The target is a putative quinol monooxygenase from Cyanophyceae, possibly a single domain of it.

Target sequence: MSQQSLFVFACITPKSEHFEDALSAVESIIERTRAEAGCQNFSLYQALDRSCFYLFEEWITQEALNTHYEKPYTKAIFEKYKTWLACPPEIRKMNAVKG

Starting nanobody, numbered sequentially along the chain: EVQLVESGGGLVQTGDSLRLSCAASGSTDGIVSMAWFRQAPGKQRELVARVLPTGGTYYADFAKVRFTISRDTAKQTVYLQMSSLRPEDTAVYYCAVFKDLERYWGQGTQVTVSS

Computed backbone of the complex, before any changes:
């Protein structure tokens, strides 16, 4: 049977002077995001050399992910990211291989 | 707004310990992280350590053996215990908090480590 969950991997590369700001912004929404309907995982990881940070996410449906993107707190972060990031976020949608 | 007051800096000898403290006052609701940064002469400001509301900590590589960050949520105060101080630790140490997608800074406290 195929997996129903949608997985997301994101790589966020801030400008060096904004690394802590960009990271802190995601940290500020972890609990709220995990409490959203349909959020199964929302995990933040930092590259050991601090060149970037990563999100690993699991959502029950595409609609749940779309709802997350429309949250005011998510939109506020994307607005700040327009000036904080060195390049656009790399966002990959994925399915579990076993399903 | 939020105001930050650092204390505990000073002139010490190589091998000494110091404890820095930073009290946050004013609009302290919604503080996500409290942190210590430092800036040596001619260098960029760099993170020393941070602590999350949940107690999670992160340390820069130069700090993770010798420094300890802690937070007293009731007093809205963050501490940096520094041990085995070296001349390269000489810097202005800044307290910082992250709130409402902005970072707020204290005035800084000088730490000078002589040989």
């Amino acid at each position: 049977m195929s997996q129903q969950s949608l997985f997301v991997f994101a790589c966020i590369t801030p400008k060096s002077e904004h690394f802590e700001d960009a990271l802190s912004a995601v940290e500020s929404i972890i609990e709220r995001t995990r409490a959203e309907a349909g959020c199964q995982n929302f995990s933040l990881y930092q590259a050991l050399d601090r060149s970037c940070f990563y999100l690993f996410e699991e959502w029950i449906t595409q609609e749940a992910l779309n709802t997350h993107y429309e949250k005011p707190y998510t939109k506020a972060i994307f607005e700040k990211y327009k000036t904080w990031l060195a390049c656009p976020p790399e966002i990959r949608k994925m399915n579990a291989v076993k399903g | 707004e939020v105001q930050l007051v650092e204390s505990g800096g000073g002139l010490v000898q190589t091998g000494d310990s110091l404890r820095l403290s930073c009290a946050a006052s004013g609009s302290t609701d919604g503080i996500v992280s409290m942190a210590w940064f430092r800036q040596a002469p001619g260098k960029q400001r760099e993170l020393v350590a941070r602590v999350l509301p949940t107690g999670g900590t992160y340390y820069a590589d130069f700090a993770k053996v010798r420094f300890t960050i802690s937070r007293d949520t009731a007093k809205q105060t963050v501490y940096l215990q520094m041990s085995s101080l070296r001349p390269e630790d000489t810097a202005v140490y800044y307290c910082a908090v992250f709130k409402d997608l902005e970072r707020y800074w204290g005035q800084g406290t000088q730490v000078t480590v002589s040989s």

All structures and changes in binding described here are computed predictions rather than experimental observations.

The first step, p.Phe98Tyr in the binder's CDR3, gives a large predicted loss against the starting design, which serves as the template. Phe98 lies against Asp21, Ser24 and Ala25 on a target helix, whereas the tyrosine variant cannot be placed reliably on the target. The added hydroxyl may be poorly accommodated, but no dependable contacts are available to show this.

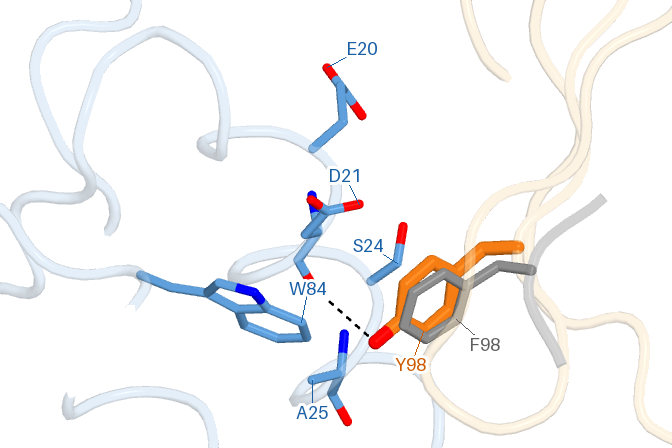
Close-up of p.Phe98Tyr near target Asp21, Ser24 and Ala25, with the old side chain gray, the new one orange and target residues blue. Dashes in these pictures mark polar contacts in a single prediction; the description keeps to bonds found in a majority of the models.

In CDR1, p.Ser33Arg brings a large predicted loss. Ser33 only grazes the target's Ser24, and with arginine the docking becomes uncertain. A long, charged side chain may be hard to fit so close to the helix, even with acidic residues nearby.

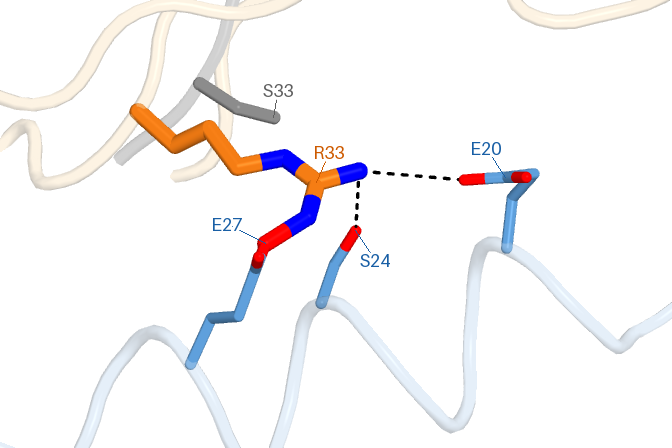
The p.Ser33Arg site with target Glu20, Ser24 and Glu27.

The mutation p.Phe98Trp yields a predicted gain. Tryptophan keeps the contact with target Ser24, exchanges Ala25 for Glu20 and forms a hydrogen bond to Asp21. Elsewhere, binder Ser33 and Tyr58 gain hydrogen bonds to target Ser24 and the Leu48 backbone, respectively, and binder Arg50 reaches Leu23, while Arg103 gives up its hydrogen bonds to Ser24 and the Glu20 backbone. Since tyrosine also has a donor and fares badly, the indole's shape and the placement of its NH probably matter. Trp98 enters the template.

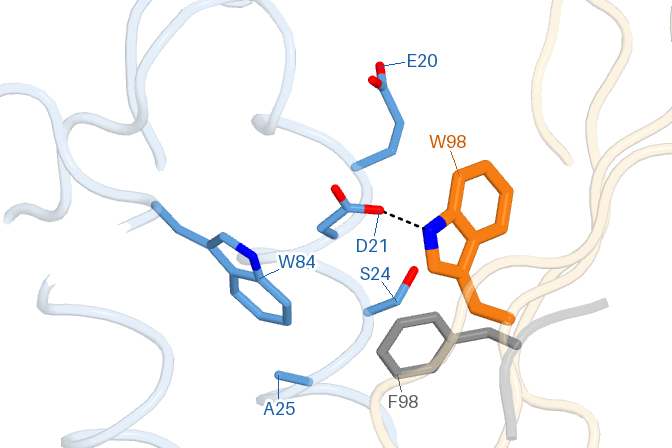
View of p.Phe98Trp with target Glu20, Asp21, Ser24 and Ala25.

A large predicted loss follows p.Arg50Val in CDR2. The binder's arginine rests on target Leu23, forms a salt bridge with Glu27 and hydrogen-bonds to Gln46, linking the helix to a strand. Valine has neither the reach nor the polar groups for this, which may be why no convincing complex emerges.

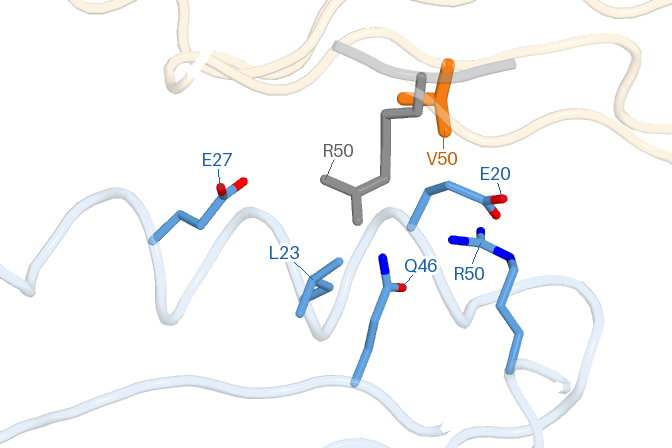
Binder mutation p.Arg50Val with target Leu23, Glu27 and Gln46.

With p.Asp100Phe in CDR3, the outcome is a predicted gain. Aspartate has no stable partner, but phenylalanine settles against target Ile29, Tyr73, Ala76 and Ile77, and the neighbouring binder Leu101 now also meets Ile77 and Trp84. Binder Ser33 moves its hydrogen bond from Ser24 to Glu27, Leu52 slackens against Glu27, and Tyr58 loses its bond to the Leu48 backbone. Covering a hydrophobic patch between helices, where a carboxylate has little to offer, apparently outweighs these costs. Phe100 is carried forward.

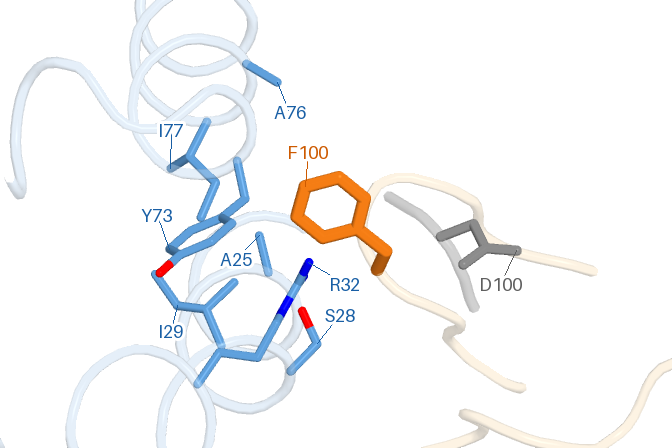
Close-up of p.Asp100Phe among target Ile29, Tyr73, Ala76 and Ile77.

The mutation p.Arg50Lys produces a predicted loss. Where the binder's arginine engages target Glu27 and Gln46, lysine lies along Glu20 and forms its salt bridge there, and the binder's framework Leu47 loses contact with Glu20. Positive charge alone thus seems insufficient. The broader guanidinium group can serve an acid and Gln46 together, which lysine does not do here.

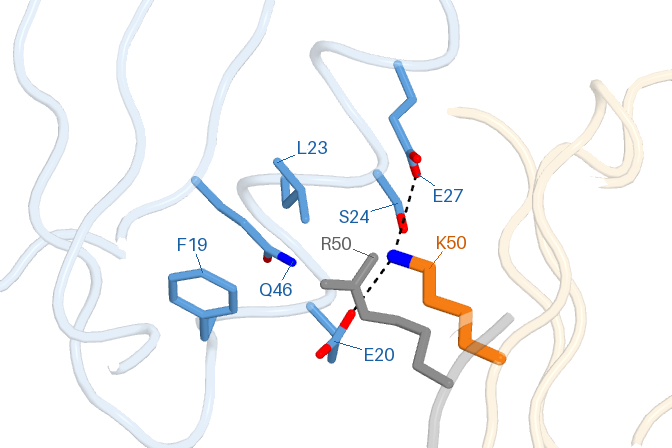
Binder mutation p.Arg50Lys beside target Glu20, Glu27 and Gln46.

At the end of CDR3, p.Arg103Pro leads to a large predicted loss. Arg103 lies against target Asp21 and forms a salt bridge with it, while the proline variant has no well-defined binding mode. Proline removes the charge and also constrains the backbone, so either effect could be responsible.

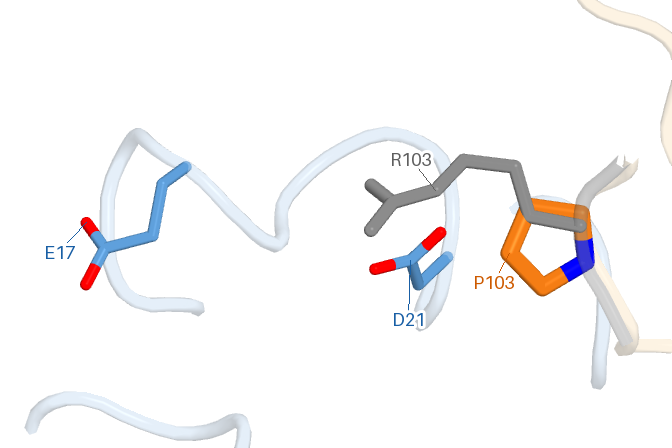
The p.Arg103Pro variant laid onto the template's pose, with target Glu17 and Asp21.

For p.Leu101Lys, the model returns a large predicted loss. Leu101 nestles among target Ala76, Ile77, Lys80 and Trp84, and with lysine the binder's position is unresolved. The new charge would enter a mostly nonpolar site beside the target's own lysine, so both desolvation and repulsion are plausible costs.

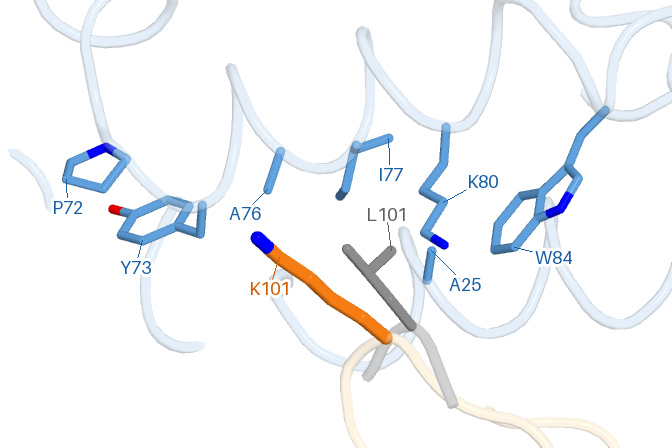
The p.Leu101Lys variant laid onto the template's pose, with target Ala76, Ile77, Lys80 and Trp84.

The pair p.Tyr58Lys/p.Arg103Tyr results in a large predicted loss. In the template, Tyr58 of CDR2 leans on the target's Arg50, and binder Arg103 pairs with Asp21. The variant cannot be docked with any certainty. Lysine would bring like charges together and tyrosine would forfeit the salt bridge, but this step cannot apportion the effect between them.

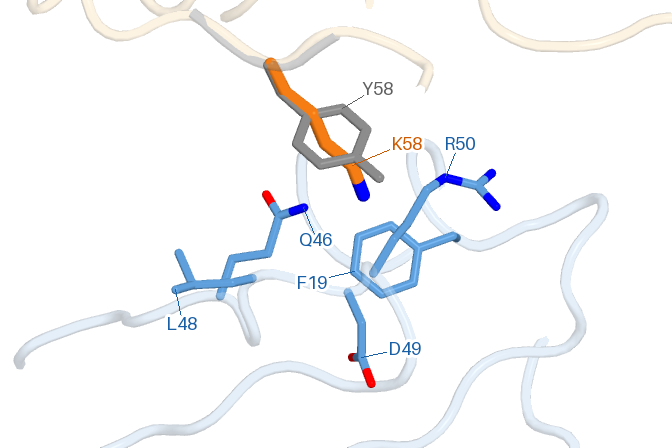
The p.Tyr58Lys mutation laid onto the template's pose, near target Leu48, Asp49 and Arg50.

Combining p.Phe100Tyr/p.Leu101Arg gives a large predicted loss. The original residues cover the target's hydrophobic surface from Ile29 and Tyr73 across to Trp84, and without them no trustworthy arrangement is found. The earlier result with lysine makes the positive charge at binder position 101 the likelier cause, although the tyrosine's share cannot be judged from this pair.

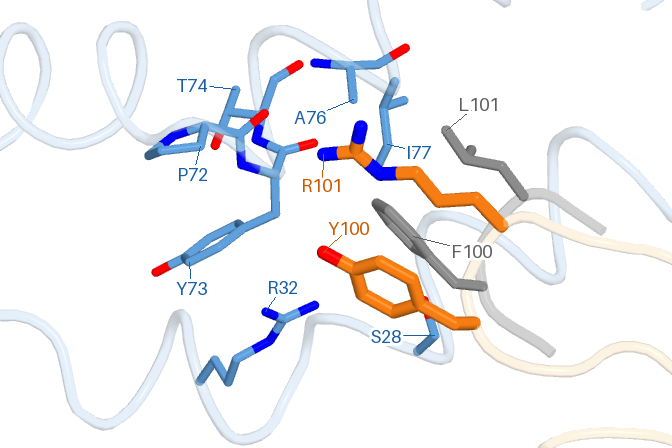
The p.Phe100Tyr/p.Leu101Arg variant laid onto the template's pose, with target Tyr73, Ala76 and Ile77.

Predicted binding is essentially unchanged by p.Leu52Ile/p.Tyr58Met in CDR2. Isoleucine, like leucine, only brushes target Glu27, and methionine takes over the tyrosine's contact with the target's Arg50. Binder Ser33 shifts its hydrogen bond from Glu27 back to Ser24. Position 58 appears not to require a ring, and the template stays as it is.

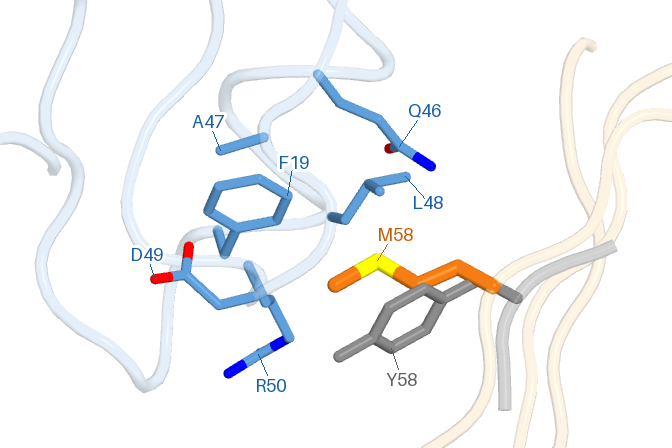
View of p.Tyr58Met with target Leu48, Asp49 and Arg50.

A predicted gain comes with p.Ser33Ile/p.Pro53Ala. Isoleucine trades the serine's hydrogen bond to target Glu27 for close contact with Glu20, Leu23 and Ser24, while alanine in CDR2 largely withdraws from Glu27, which proline touched. The binder's Arg50 gains a salt bridge with Glu20 and its Tyr58 reaches Asp49, whereas Val32 leaves Ser28 and Leu47 leaves Glu20. A compact nonpolar residue may fill the space against the helix better than serine or arginine, but alanine could also help by relaxing its loop. Neither can be credited alone, and both join the template.

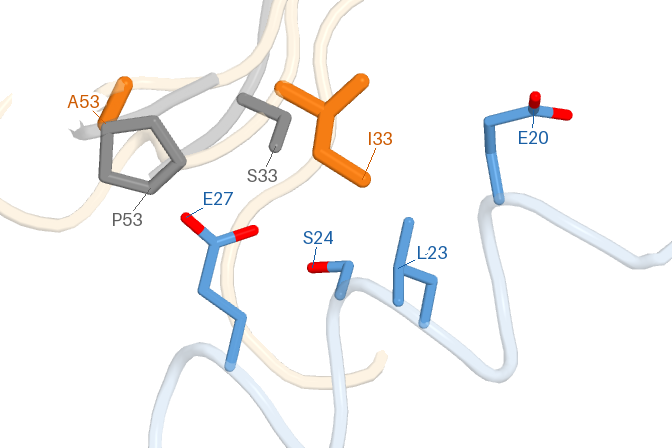
Close-up of p.Ser33Ile/p.Pro53Ala with target Glu20, Leu23, Ser24 and Glu27.

The mutation p.Leu101Phe incurs a large predicted loss. Phenylalanine touches the same target residues as leucine: Ala25, Ala76, Ile77, Lys80 and Trp84. The difference appears next door, where binder Phe100 loses contact with Ala25 and Tyr73, along with its main-chain hydrogen bond to Ala25. The larger ring seems to fit only by displacing its neighbour.

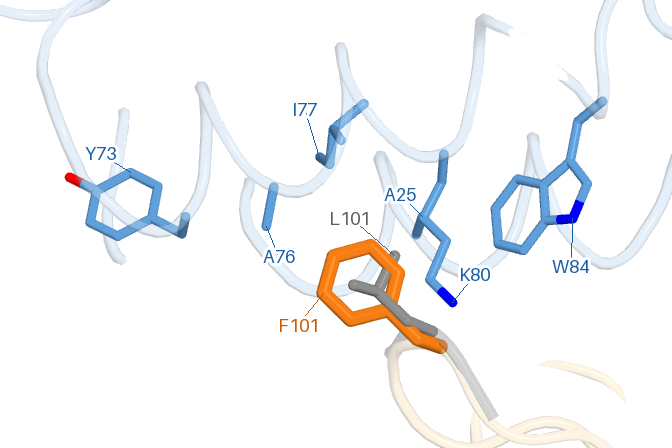
The p.Leu101Phe site among target Ala25, Ala76, Ile77, Lys80 and Trp84.

With p.Leu52Ile/p.Phe100Tyr, there is no appreciable predicted gain or loss. Binder residue 52 remains marginal to the interface. Tyr100 preserves the backbone hydrogen bonds to target Ser24, Ala25 and Ser28 and still lies against Ser28, Ile29, Tyr73 and Ile77. It gives up close packing with Ala25 but adds a hydrogen bond to the Tyr73 backbone, while the Arg50 residues of binder and target come close, a potentially repulsive pairing. Tyrosine thus looks tolerable, which further implicates Arg101 in the earlier double mutant. Neither mutation is retained.

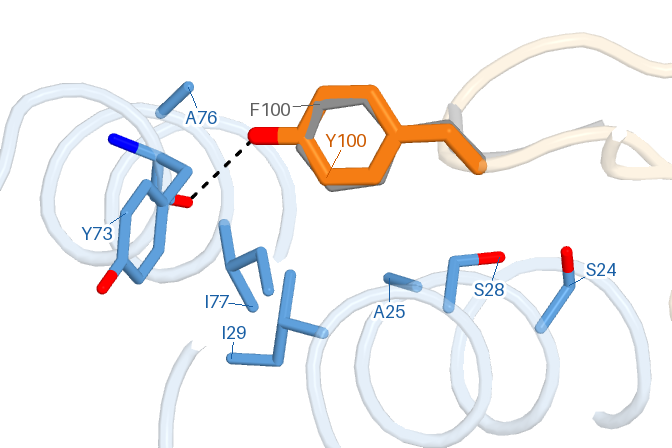
View of p.Phe100Tyr with target Ala25, Ser28, Ile29, Tyr73 and Ile77.

Introducing p.Leu101Tyr causes a large predicted loss. Tyrosine hydrogen-bonds to the backbone of target Tyr73 but abandons the leucine's contacts with Ala76 and Trp84. Binder Phe100 again parts from Ala25 and loses its backbone bonds to Ala25 and Ser28, and the two Arg50 residues approach each other. As with phenylalanine, an aromatic ring here appears to unsettle the loop, and the new hydrogen bond does not compensate.

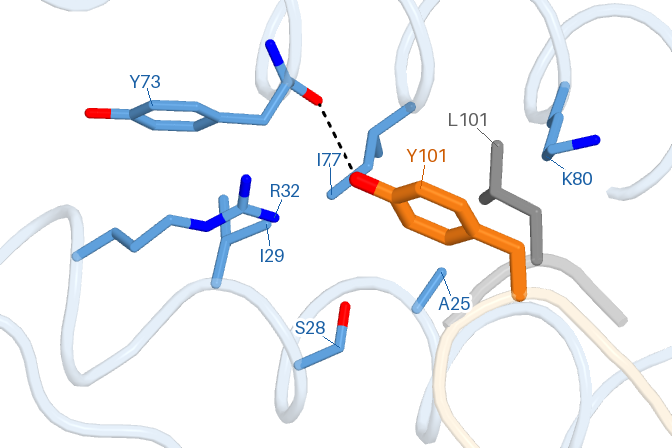
Close-up of p.Leu101Tyr with target Ala25, Tyr73, Ile77 and Lys80.

The mutation p.Tyr58Phe is about neutral for predicted binding. Both rings rest against Asp49 and Arg50 in a target loop, so the hydroxyl seems dispensable at this stage. The template keeps Tyr58.

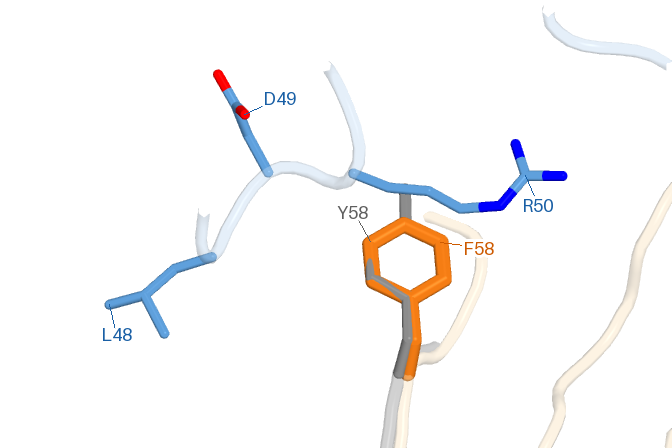
The p.Tyr58Phe site beside target Leu48, Asp49 and Arg50.

A large predicted loss accompanies p.Phe100Leu. Phenylalanine contacts target Ala25, Ser28, Ile29, Tyr73 and Ile77, but leucine keeps none of this packing and holds only the backbone hydrogen bond to Ser24. Binder Arg103 also loses its bond to the Glu17 backbone. Hydrophobicity alone appears inadequate: the site probably needs the reach and flat face that phenylalanine and tyrosine share.

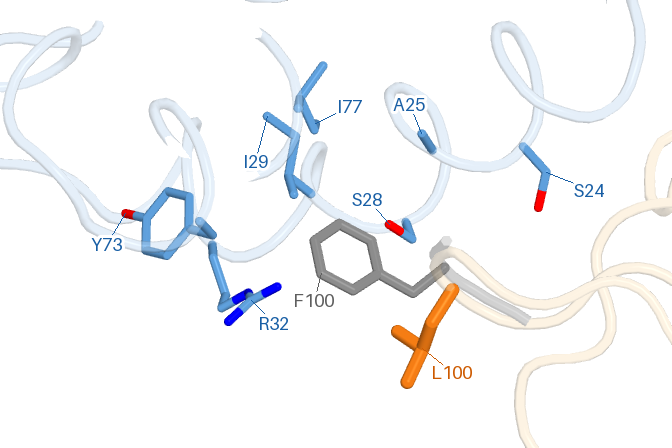
View of p.Phe100Leu with target Ser24, Ala25, Ile29, Tyr73 and Ile77.

For p.Arg50Leu, the result is a large predicted loss. The binder's arginine now bridges target Glu20 and Gln46, and replacing it with leucine leaves the complex poorly determined. Together with valine and lysine, this suggests that the position needs both a positive charge and arginine's hydrogen-bonding geometry.

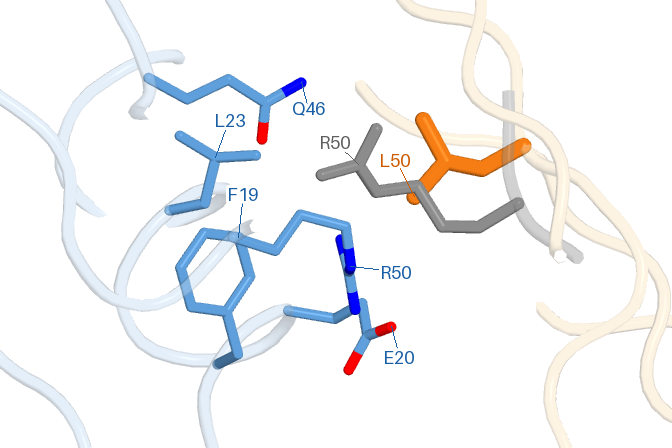
Binder mutation p.Arg50Leu with target Glu20, Leu23 and Gln46.

The best design overall is the template carrying p.Ser33Ile/p.Pro53Ala/p.Phe98Trp/p.Asp100Phe, which shows a large predicted gain over the start and a confidently modelled interface.

Its sequence is: EVQLVESGGGLVQTGDSLRLSCAASGSTDGIVIMAWFRQAPGKQRELVARVLATGGTYYADFAKVRFTISRDTAKQTVYLQMSSLRPEDTAVYYCAVWKFLERYWGQGTQVTVSS

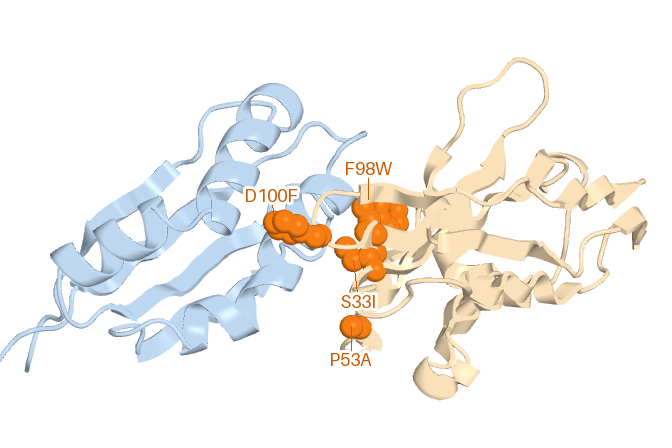
The whole final complex, with the target pale blue, the binder pale orange and side chains that differ from the start as orange spheres.

Against this target, the predictions favor a binder whose CDR3 covers the hydrophobic surface between helices. Binder position 100 calls for phenylalanine, or possibly tyrosine, against target Ile29, Tyr73 and Ile77, with its backbone bonded to the helix at Ser24, Ala25 and Ser28. Position 101 is best left as leucine, which reaches Ala76, Lys80 and Trp84 without disturbing that arrangement. Along the target's Glu20 to Ser24 stretch, the preferred residues are tryptophan at 98, donating a hydrogen bond to Asp21, and isoleucine at 33, tested only together with alanine at 53.

The predictions also favor arginines facing the target's acidic residues, with binder Arg50 linking Glu20 to Gln46 and Arg103 pairing with Asp21. Positions 52 and 58 look more permissive, accepting isoleucine at the former and phenylalanine or methionine at the latter. The choices to avoid are positive or aromatic side chains at 101, aspartate or leucine at 100, tyrosine at 98, arginine at 33, and removal of the arginine at 50 or 103.